The target is integrase, with this sequence: MQPLPEVGDLVRDTATGRVGFYVRSVSGRFLIRAVHGGAEWEAEPVDVQPATPLHELRARTAEINARSRRGLGG

The starting antibody Fv, numbered sequentially along each chain, is: VH: QVQLVQSGAEVKKPGSSVKVSCKASGYTFAYYQIHWVRQAPGQGLEWMGEILAILDLTDYNQRFKGRVTITADESTSTAYMELSSLRSEDTAVYYCARPLQPVNVYFAIWGQGTLVTVSS VL: DIVMTQTPLSLSVTPGQPASISCRSSQSLLILSGSQDLHWYLQKPGQSPQLLIYEASNRASGVPDRFSGSGSGTDFTLKISRVEAEDVGVYYCMQHFESPATFGQGTKLEIK

This is the structural model for those sequences.
């Protein structure tokens, strides 16, 4: 019962030790974007975990608040 | 409302250092990168580097050859850019900026800019 | 570093007429997800830069539909279908495909 990451979630690819932002799922793999710049890589879902487990709930709350202030038109 | 408010203008002598602040409000500071971009008078935009505060991850434009240091203080929601060994060529307006979402690589929200004048 | 080349560097336009600005990168800006890592900013006189177009063709919030972006790979274009007085400023393309992020030299748009 593991929920999929949401777009923009900060994740760690344990196979490589790399941290990045979750973009989407493609053909059973996760597409992850580097923290710095636009470089992307694919990771196995089993290897992907939250980069900051304690902050995961706070990150989702902050993201919701940020989208509300954006006004949905942007 | 998401805002980036920068510290005031500075006048510096060659060889000294300057530290510009960028105070964020209206969002969870630690989860969004802060980028630094400068603009010399009459010239274009130059990216200096970035920080993601929650992981203390930085990336720098190597043309500054280690003269730039970018830091963040989560407790005050403030990013800092320090430029050392100042030269007259470092006279510029310094901007902080952040993406719209953490996954974005473009700069949607900009601070007001900080003029740094380096006079010999 | 990826070099961004804008043409023209200066543009003088009669109000109501179209304008077109070209940006060419020294390498492809296509990322794995299929997006183009090419973005356009407008800096009006005395102001901070503002995002105009992101990922080659998407208008930022509040940007009028007379602005459009197109292109792929290494060749990109910003078009203004009918220039207005408020469009005066300097237009920059930017890539953040890889570090360091780099900008074109800018295109100054003036009204004649």
């Amino acid at each position: 019962m593991q929920p999929l990451p949401e777009v923009g979630d900060l994740v760690r690819d344990t196979a490589t030790g790399r941290v990045g932002f979750y973009v989407r799922s493609v053909s059973g793999r996760f597409l992850i974007r580097a923290v710095h710049g636009g470089a992307e890589w694919e990771a196995e879902p089993v290897d992907v975990q939250p980069a900051t487990p304690l902050h995961e709930l706070r990150a989702r709350t902050a993201e919701i608040n940020a989208r509300s202030r954006r006004g949905l038109g942007g | 409302q998401v805002q980036l408010v920068q510290s005031g203008a500075e006048v510096k002598k060659p060889g000294s250092s300057v530290k510009v602040s960028c105070k964020a409000s209206g969002y969870t500071f630690a989860y969004y990168q802060i980028h630094w971009v400068r603009q010399a008078p009459g010239q274009g935009l130059e990216w200096m580097g970035e920080i993601l505060a929650i992981l203390d991850l930085t990336d720098y434009n190597q043309r500054f050859k280690g003269r730039v240091t970018i830091t963040a203080d989560e407790s005050t929601s403030t990013a800092y850019m320090e430029l050392s060994s100042l030269r007259s060529e470092d006279t510029a307006v310094y901007y902080c900026a952040r993406p719209l979402q953490p996954v974005n690589v473009y700069f949607a929200i900009w601070g007001q800019g900080t003029l740094v004048t380096v006079s010999s | 570093d990826i070099v961004m080349t804008q043409t023209p560097l200066s543009l003088s336009v009669t109000p109501g007429q179209p304008a077109s600005i070209s940006c060419r990168s020294s390498q492809s800006l296509l990322i794995l997800s299929g997006s183009q890592d090419l973005h356009w900013y407008l800096q009006k006189p005395g102001q901070s830069p503002q995002l105009l177009i992101y990922e080659a063709s998407n208008r930022a919030s509040g940007v009028p539909d007379r602005f459009s972006g197109s292109g792929s790979g290494t060749d990109f274009t910003l078009k203004i279908s009918r220039v207005e007085a408020e469009d005066v400023g300097v237009y920059y393309c930017m890539q953040h495909f890889e570090s360091p992020a780099t900008f074109g030299q800018g295109t100054k748009l003036e009204i004649k």

Every structure and outcome described here is computed, and none comes from a laboratory measurement.

Round 1: what happens with VL S33L, in CDR-L1?

Result: the predicted effect is negative, and the starting design remains the reference. The serine hydrogen-bonds to target R24 and E40 through its backbone, and to E40 through its hydroxyl. Leucine has no hydroxyl, which may explain the loss, but the variant cannot be placed reliably on the target, so its contacts are unknown.

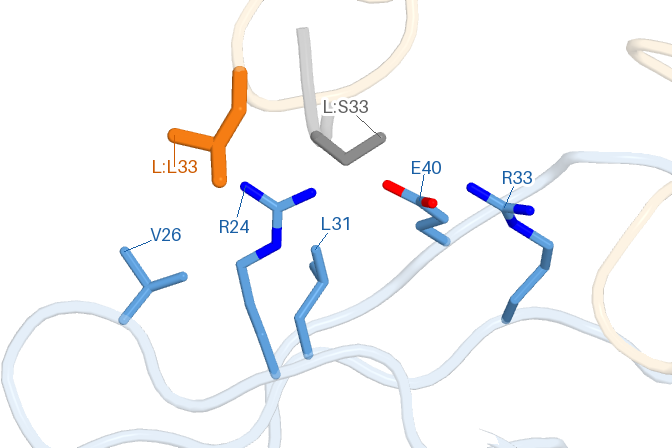
VL S33L, with the old side chain in gray, the new one in orange, and target residues including R24 and E40 in blue. The close-ups each come from a single predicted structure, whose polar contacts are dashed; only those that persist from model to model count as bonds in the text.

Round 2: what comes of combining VH Y32R, VH L52F, VH T58K and VL S61G?

Result: the prediction is essentially unchanged, so the reference stays. In CDR-H2, VH L52 rests against target L10, F21 and V35. Phenylalanine keeps F21 and V35 but loses L10, as does VH L55, while VH L57 gains contact with target H36. VH position 58 only grazes H36 either way, and the other changed positions make no lasting contact.

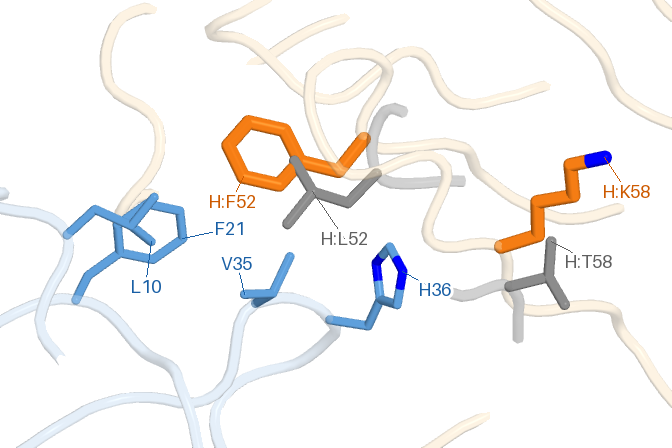
VH L52F and T58K beside target L10, F21, V35 and H36.

Round 3: how does VH Q33N, a shorter amide in CDR-H1, fare?

Result: it is predicted to stabilize the complex and becomes the reference. Glutamine lies against target F21 and hydrogen-bonds to the backbone of target V35. Asparagine gives up F21, keeps the V35 bond and adds one to target H36. The shorter side chain probably puts its amide at a better distance from this target loop.

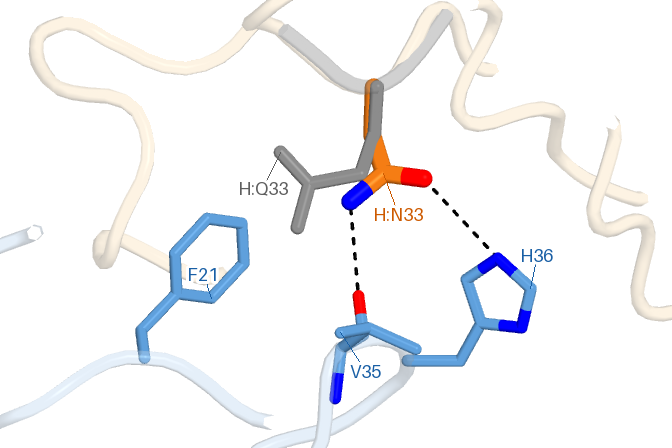
VH Q33N with target F21, V35 and H36.

Round 4: what does VH V105L do in CDR-H3?

Result: the predicted effect is positive, and the change is carried forward. Valine touches only target G37, whereas leucine also reaches target R33 and G38, although VL L32 loses contact with target W41. Glycines leave their backbone exposed, and the longer side chain plausibly covers that surface more fully.

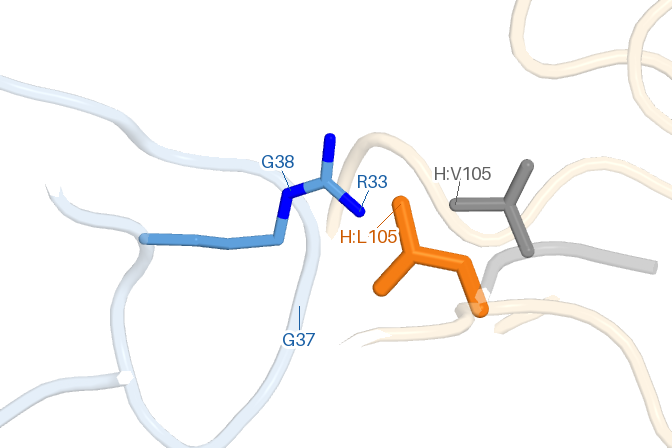
VH V105L next to target R33, G37 and G38.

Round 5: what about VL I31E, which puts an acid in CDR-L1?

Result: the predicted effect is neutral, and the reference keeps isoleucine. Both residues contact target E40. Glutamate also reaches target G38, and VL L32 gains a backbone hydrogen bond to E40. However, the new negative charge sits close to that of E40, and repulsion may cancel the gains.

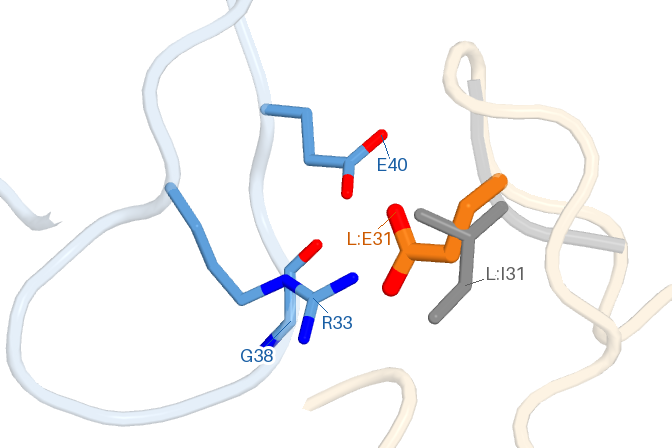
VL I31E near target R33, G38 and E40.

Round 6: how does VH D59T play out in CDR-H2?

Result: predicted stability is about the same, so the change is left behind. Aspartate sits against target H36, and threonine keeps that contact while adding a hydrogen bond. VH L57 also settles against H36, but VL H96 loses its contact with target G37, so the trade may be an even one.

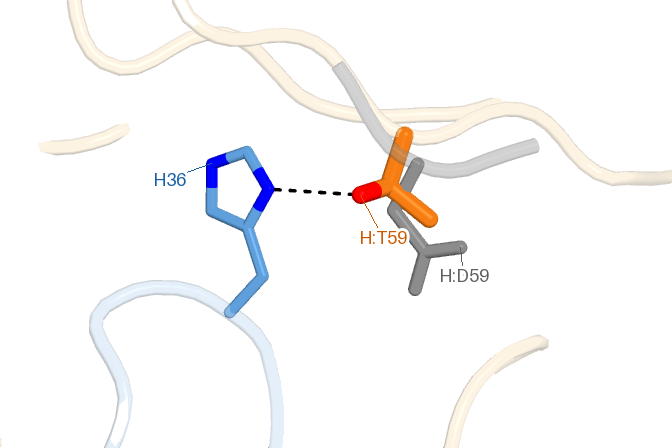
VH D59T beside target H36.

Round 7: what follows from VH P102G, in CDR-H3?

Result: this change is predicted to destabilize the complex, and proline stays. Its ring rests on F21, an aromatic residue in a target strand, which glycine hardly reaches. Lost nonpolar contact is a likely cause, and glycine may also make the loop more flexible and costlier to hold in place.

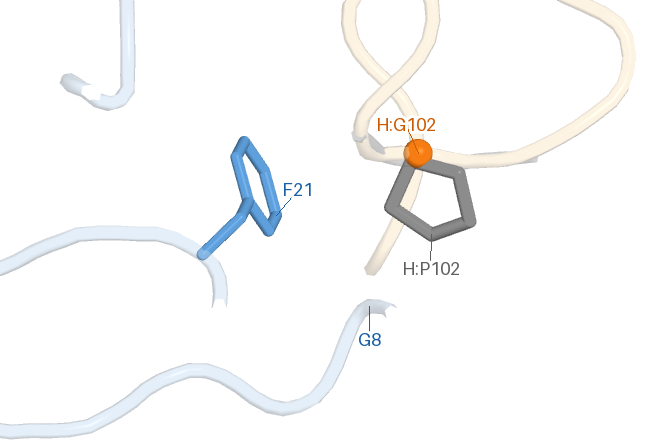
VH P102G with target G8 and F21.

Round 8: how do VH E50Y, VH L55G, VH L105H and VL S33E fare together?

Result: the predicted effect is strongly negative, and none is kept. In the reference, VH E50 contacts target H36, VH L55 meets target L10 and E56, VH L105 covers target R33, G37 and G38, and VL S33 bonds to target R24 and E40. The variant has no dependable modelled arrangement to compare. An acid beside target E40 could be unfavorable, but no single change can be blamed.

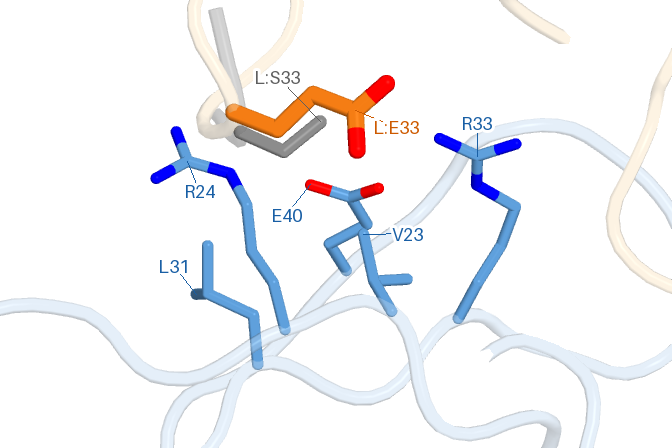
VL S33E near target R24, R33 and E40, with the variant overlaid on the reference pose.

Round 9: what is the effect of VL G34Q, in CDR-L1?

Result: the prediction hardly moves, and the reference is retained. Glycine only brushes target R24, and glutamine does the same. There seems to be room for a side chain here, but little for it to engage.

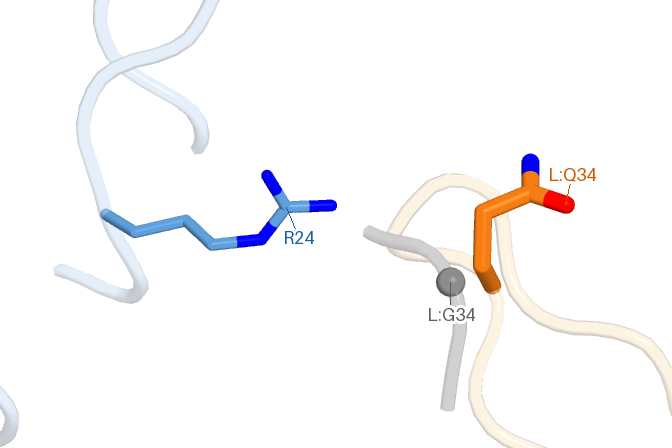
VL G34Q beside target R24.

Round 10: what happens when VH L57S, VH D59H, VL I31H and VL G34Q are combined?

Result: the set is predicted to stabilize the complex, and all four changes enter the reference. VH S57 keeps leucine's backbone hydrogen bond to target H36 and adds a side-chain bond and close contact. VH H59 lies against H36 as aspartate does.

VL H31 retains contact with target E40 and now touches target G38, bonding to its backbone, while VL Q34 still only skims target R24. Nearby, VH L55 gains contact with target V35, and VL L32 gains a backbone bond to E40. Better polar pairing along the target loop may explain the gain, though the credit belongs to the set.

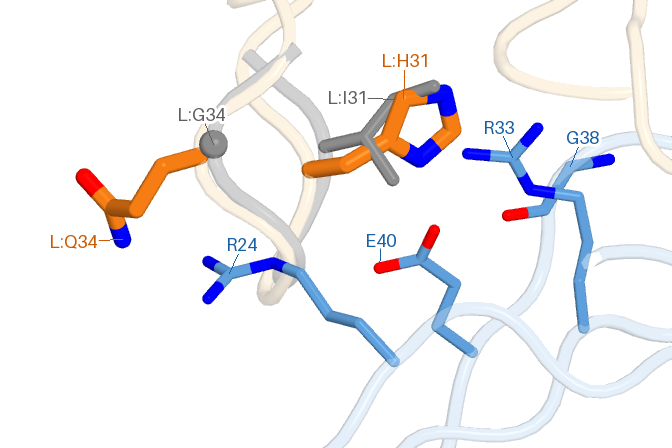
VL I31H and G34Q with target R24, R33, G38 and E40.

Round 11: how does the complex respond to VL L32W, in CDR-L1?

Result: a large destabilization is predicted, so leucine stays. Leucine sits against target E40 and bonds to it through the backbone. Tryptophan contacts target E42 instead, the antibody shifts, and VH S57 loses its close fit against target H36. The bulky ring may not fit the space that leucine occupies.

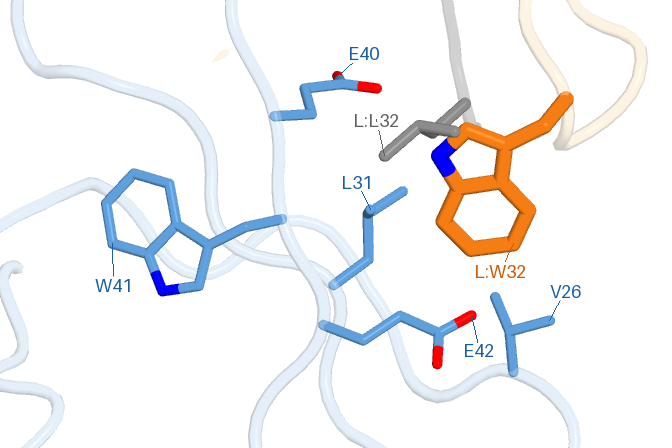
VL L32W among target L31, E40, W41 and E42.

Round 12: what do VH Q101Y, VL L32Y, VL S33R and VL S35D do as a group?

Result: their predicted effect is strongly negative, leaving the reference as it is. The antibody moves on the target, and none of the new residues holds a consistent contact. The bonds from VL L32 and S33 to target E40 disappear, as does the serine's bond to target R24. So do the faint contacts of VH Q101 with target V7 and VL S35 with target R33. Disruption of CDR-L1 would fit rounds 1 and 11, but this group does not isolate it.

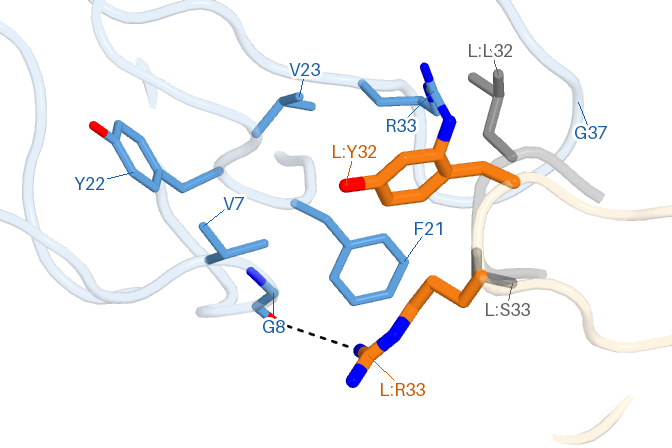
VL L32Y and S33R with target F21, Y22, V23 and R33, the reference antibody overlaid on the new pose.

Round 13: where does VL H31T lead?

Result: the predicted effect is neutral, and histidine is retained. Threonine loses histidine's contact and hydrogen bond with target G38 and only grazes target E40. The contacts do not explain why this costs so little, but the outcome suggests that the gain in round 10 does not depend on histidine here.

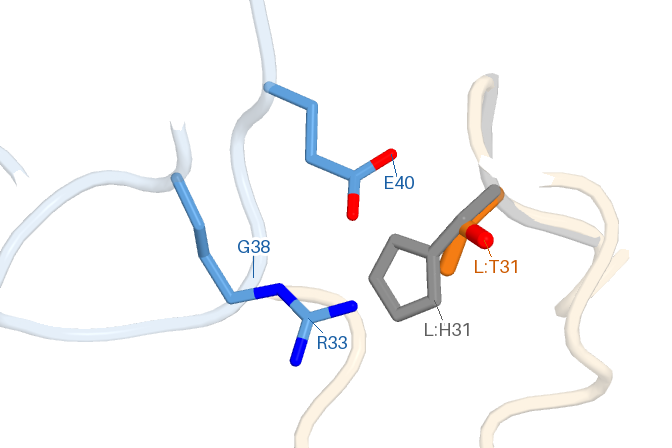
VL H31T near target R33, G38 and E40.

Round 14: what about VH S57A, VH L105P, VL H31T and VL D37N together?

Result: the combination is predicted to destabilize the complex and is dropped. VH A57 keeps only the backbone bond to target H36, and VH P105 touches target R33 and G38 but loses G37. VL T31 trades histidine's contacts for a hydrogen bond to target E40, while VL N37 brushes target G38 where aspartate has no stable contact.

Elsewhere, VL L32 gains target W41, VH L55 loses target V35, and VL F97 loses its backbone bond to target G38. Since VL H31T is neutral alone, the cost probably comes from the other changes or their interplay.

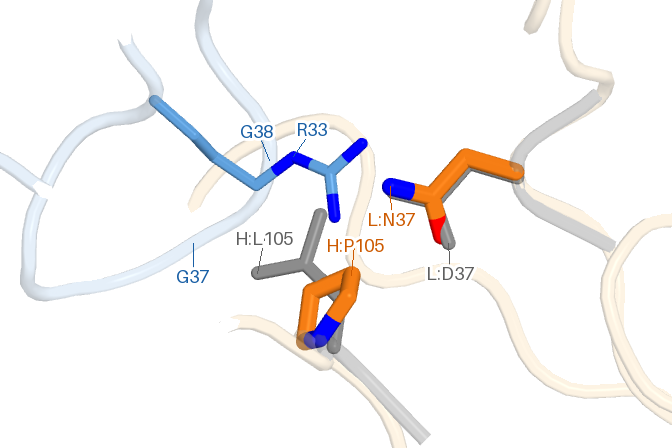
VH L105P and VL D37N with target R33, G37 and G38, the reference antibody overlaid on the new pose.

Round 15: how does VL H31Q compare?

Result: predicted stability is little changed, and the reference stands. Like histidine, glutamine bonds to the backbone of target G38 and lies against target E40, though it no longer nestles against G38. Its amide appears to be an adequate substitute at a tolerant position.

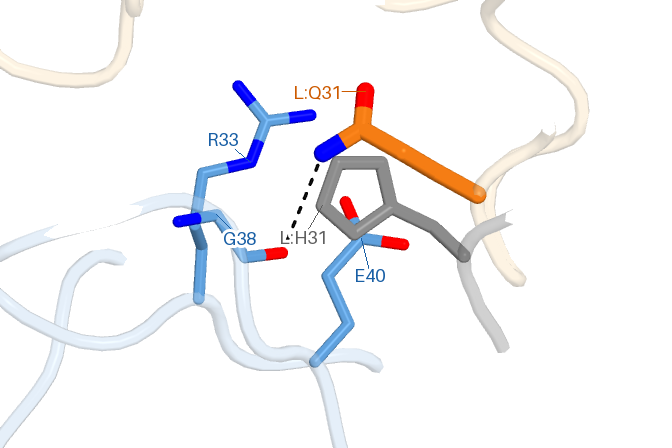
VL H31Q beside target R33, G38 and E40.

Round 16: what happens with VH N33F, in CDR-H1?

Result: the change is predicted to destabilize the complex severely, and asparagine stays. Phenylalanine cannot reproduce the amide's hydrogen bonds to target H36 and the backbone of target V35, and its ring may crowd that loop. This remains an inference, because the variant yields no trustworthy placement.

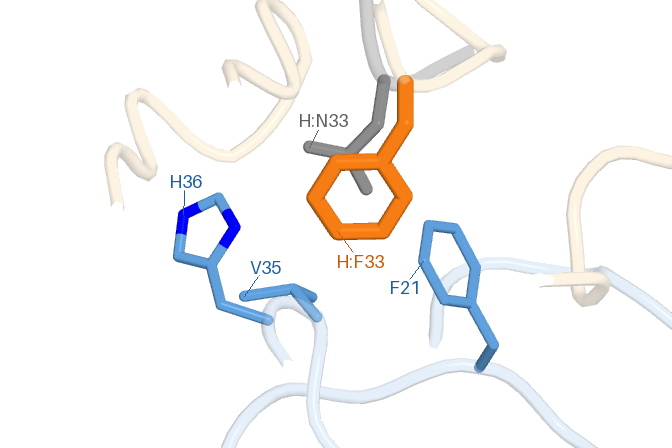
VH N33F near target F21, V35 and H36, with the variant overlaid on the reference pose.

The best design in the series is the reference from round 10, predicted to form a far more stable complex than the starting design, with a confidently modelled interface. It carries VH Q33N, L57S, D59H and V105L, plus VL I31H and G34Q.

Its sequence is: VH: QVQLVQSGAEVKKPGSSVKVSCKASGYTFAYYNIHWVRQAPGQGLEWMGEILAILDSTHYNQRFKGRVTITADESTSTAYMELSSLRSEDTAVYYCARPLQPVNLYFAIWGQGTLVTVSS VL: DIVMTQTPLSLSVTPGQPASISCRSSQSLLHLSQSQDLHWYLQKPGQSPQLLIYEASNRASGVPDRFSGSGSGTDFTLKISRVEAEDVGVYYCMQHFESPATFGQGTKLEIK

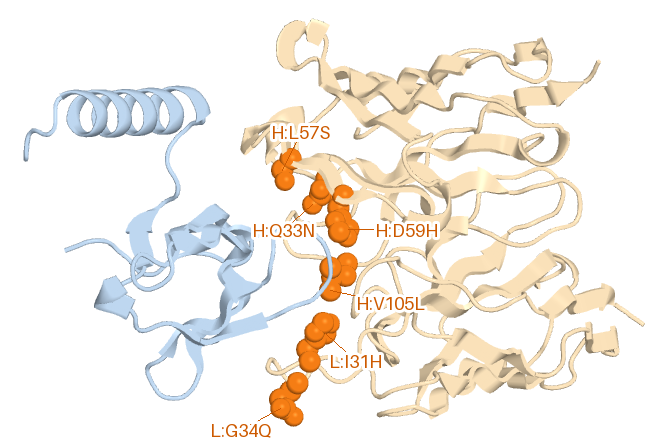
The whole final complex, with the target in pale blue, the antibody in pale orange, and side chains that differ from the start as orange spheres.

So what does this target want from a binder? The predictions favor compact polar side chains around its V35 and H36. The clearest case is asparagine at VH 33. Serine at VH 57, supported only as part of a group, joins VH E50 and H59 around H36. Beside this polar patch, the models favor nonpolar cover: VH L52 and L55 over target L10, F21 and V35, VH P102 and V103 against F21, and leucine at VH 105 across target R33, G37 and G38.

On the light chain, the predictions favor keeping VL L32 and the small hydroxyl of VL S33 at target E40, while the backbones of VL H96 and F97 bond to target G38. VL 31 and 34 and VH 59 look more permissive. The changes to avoid, on these predictions, are large aromatic rings at VH 33 or VL 32, bigger side chains in place of VL S33, and glycine in place of VH P102.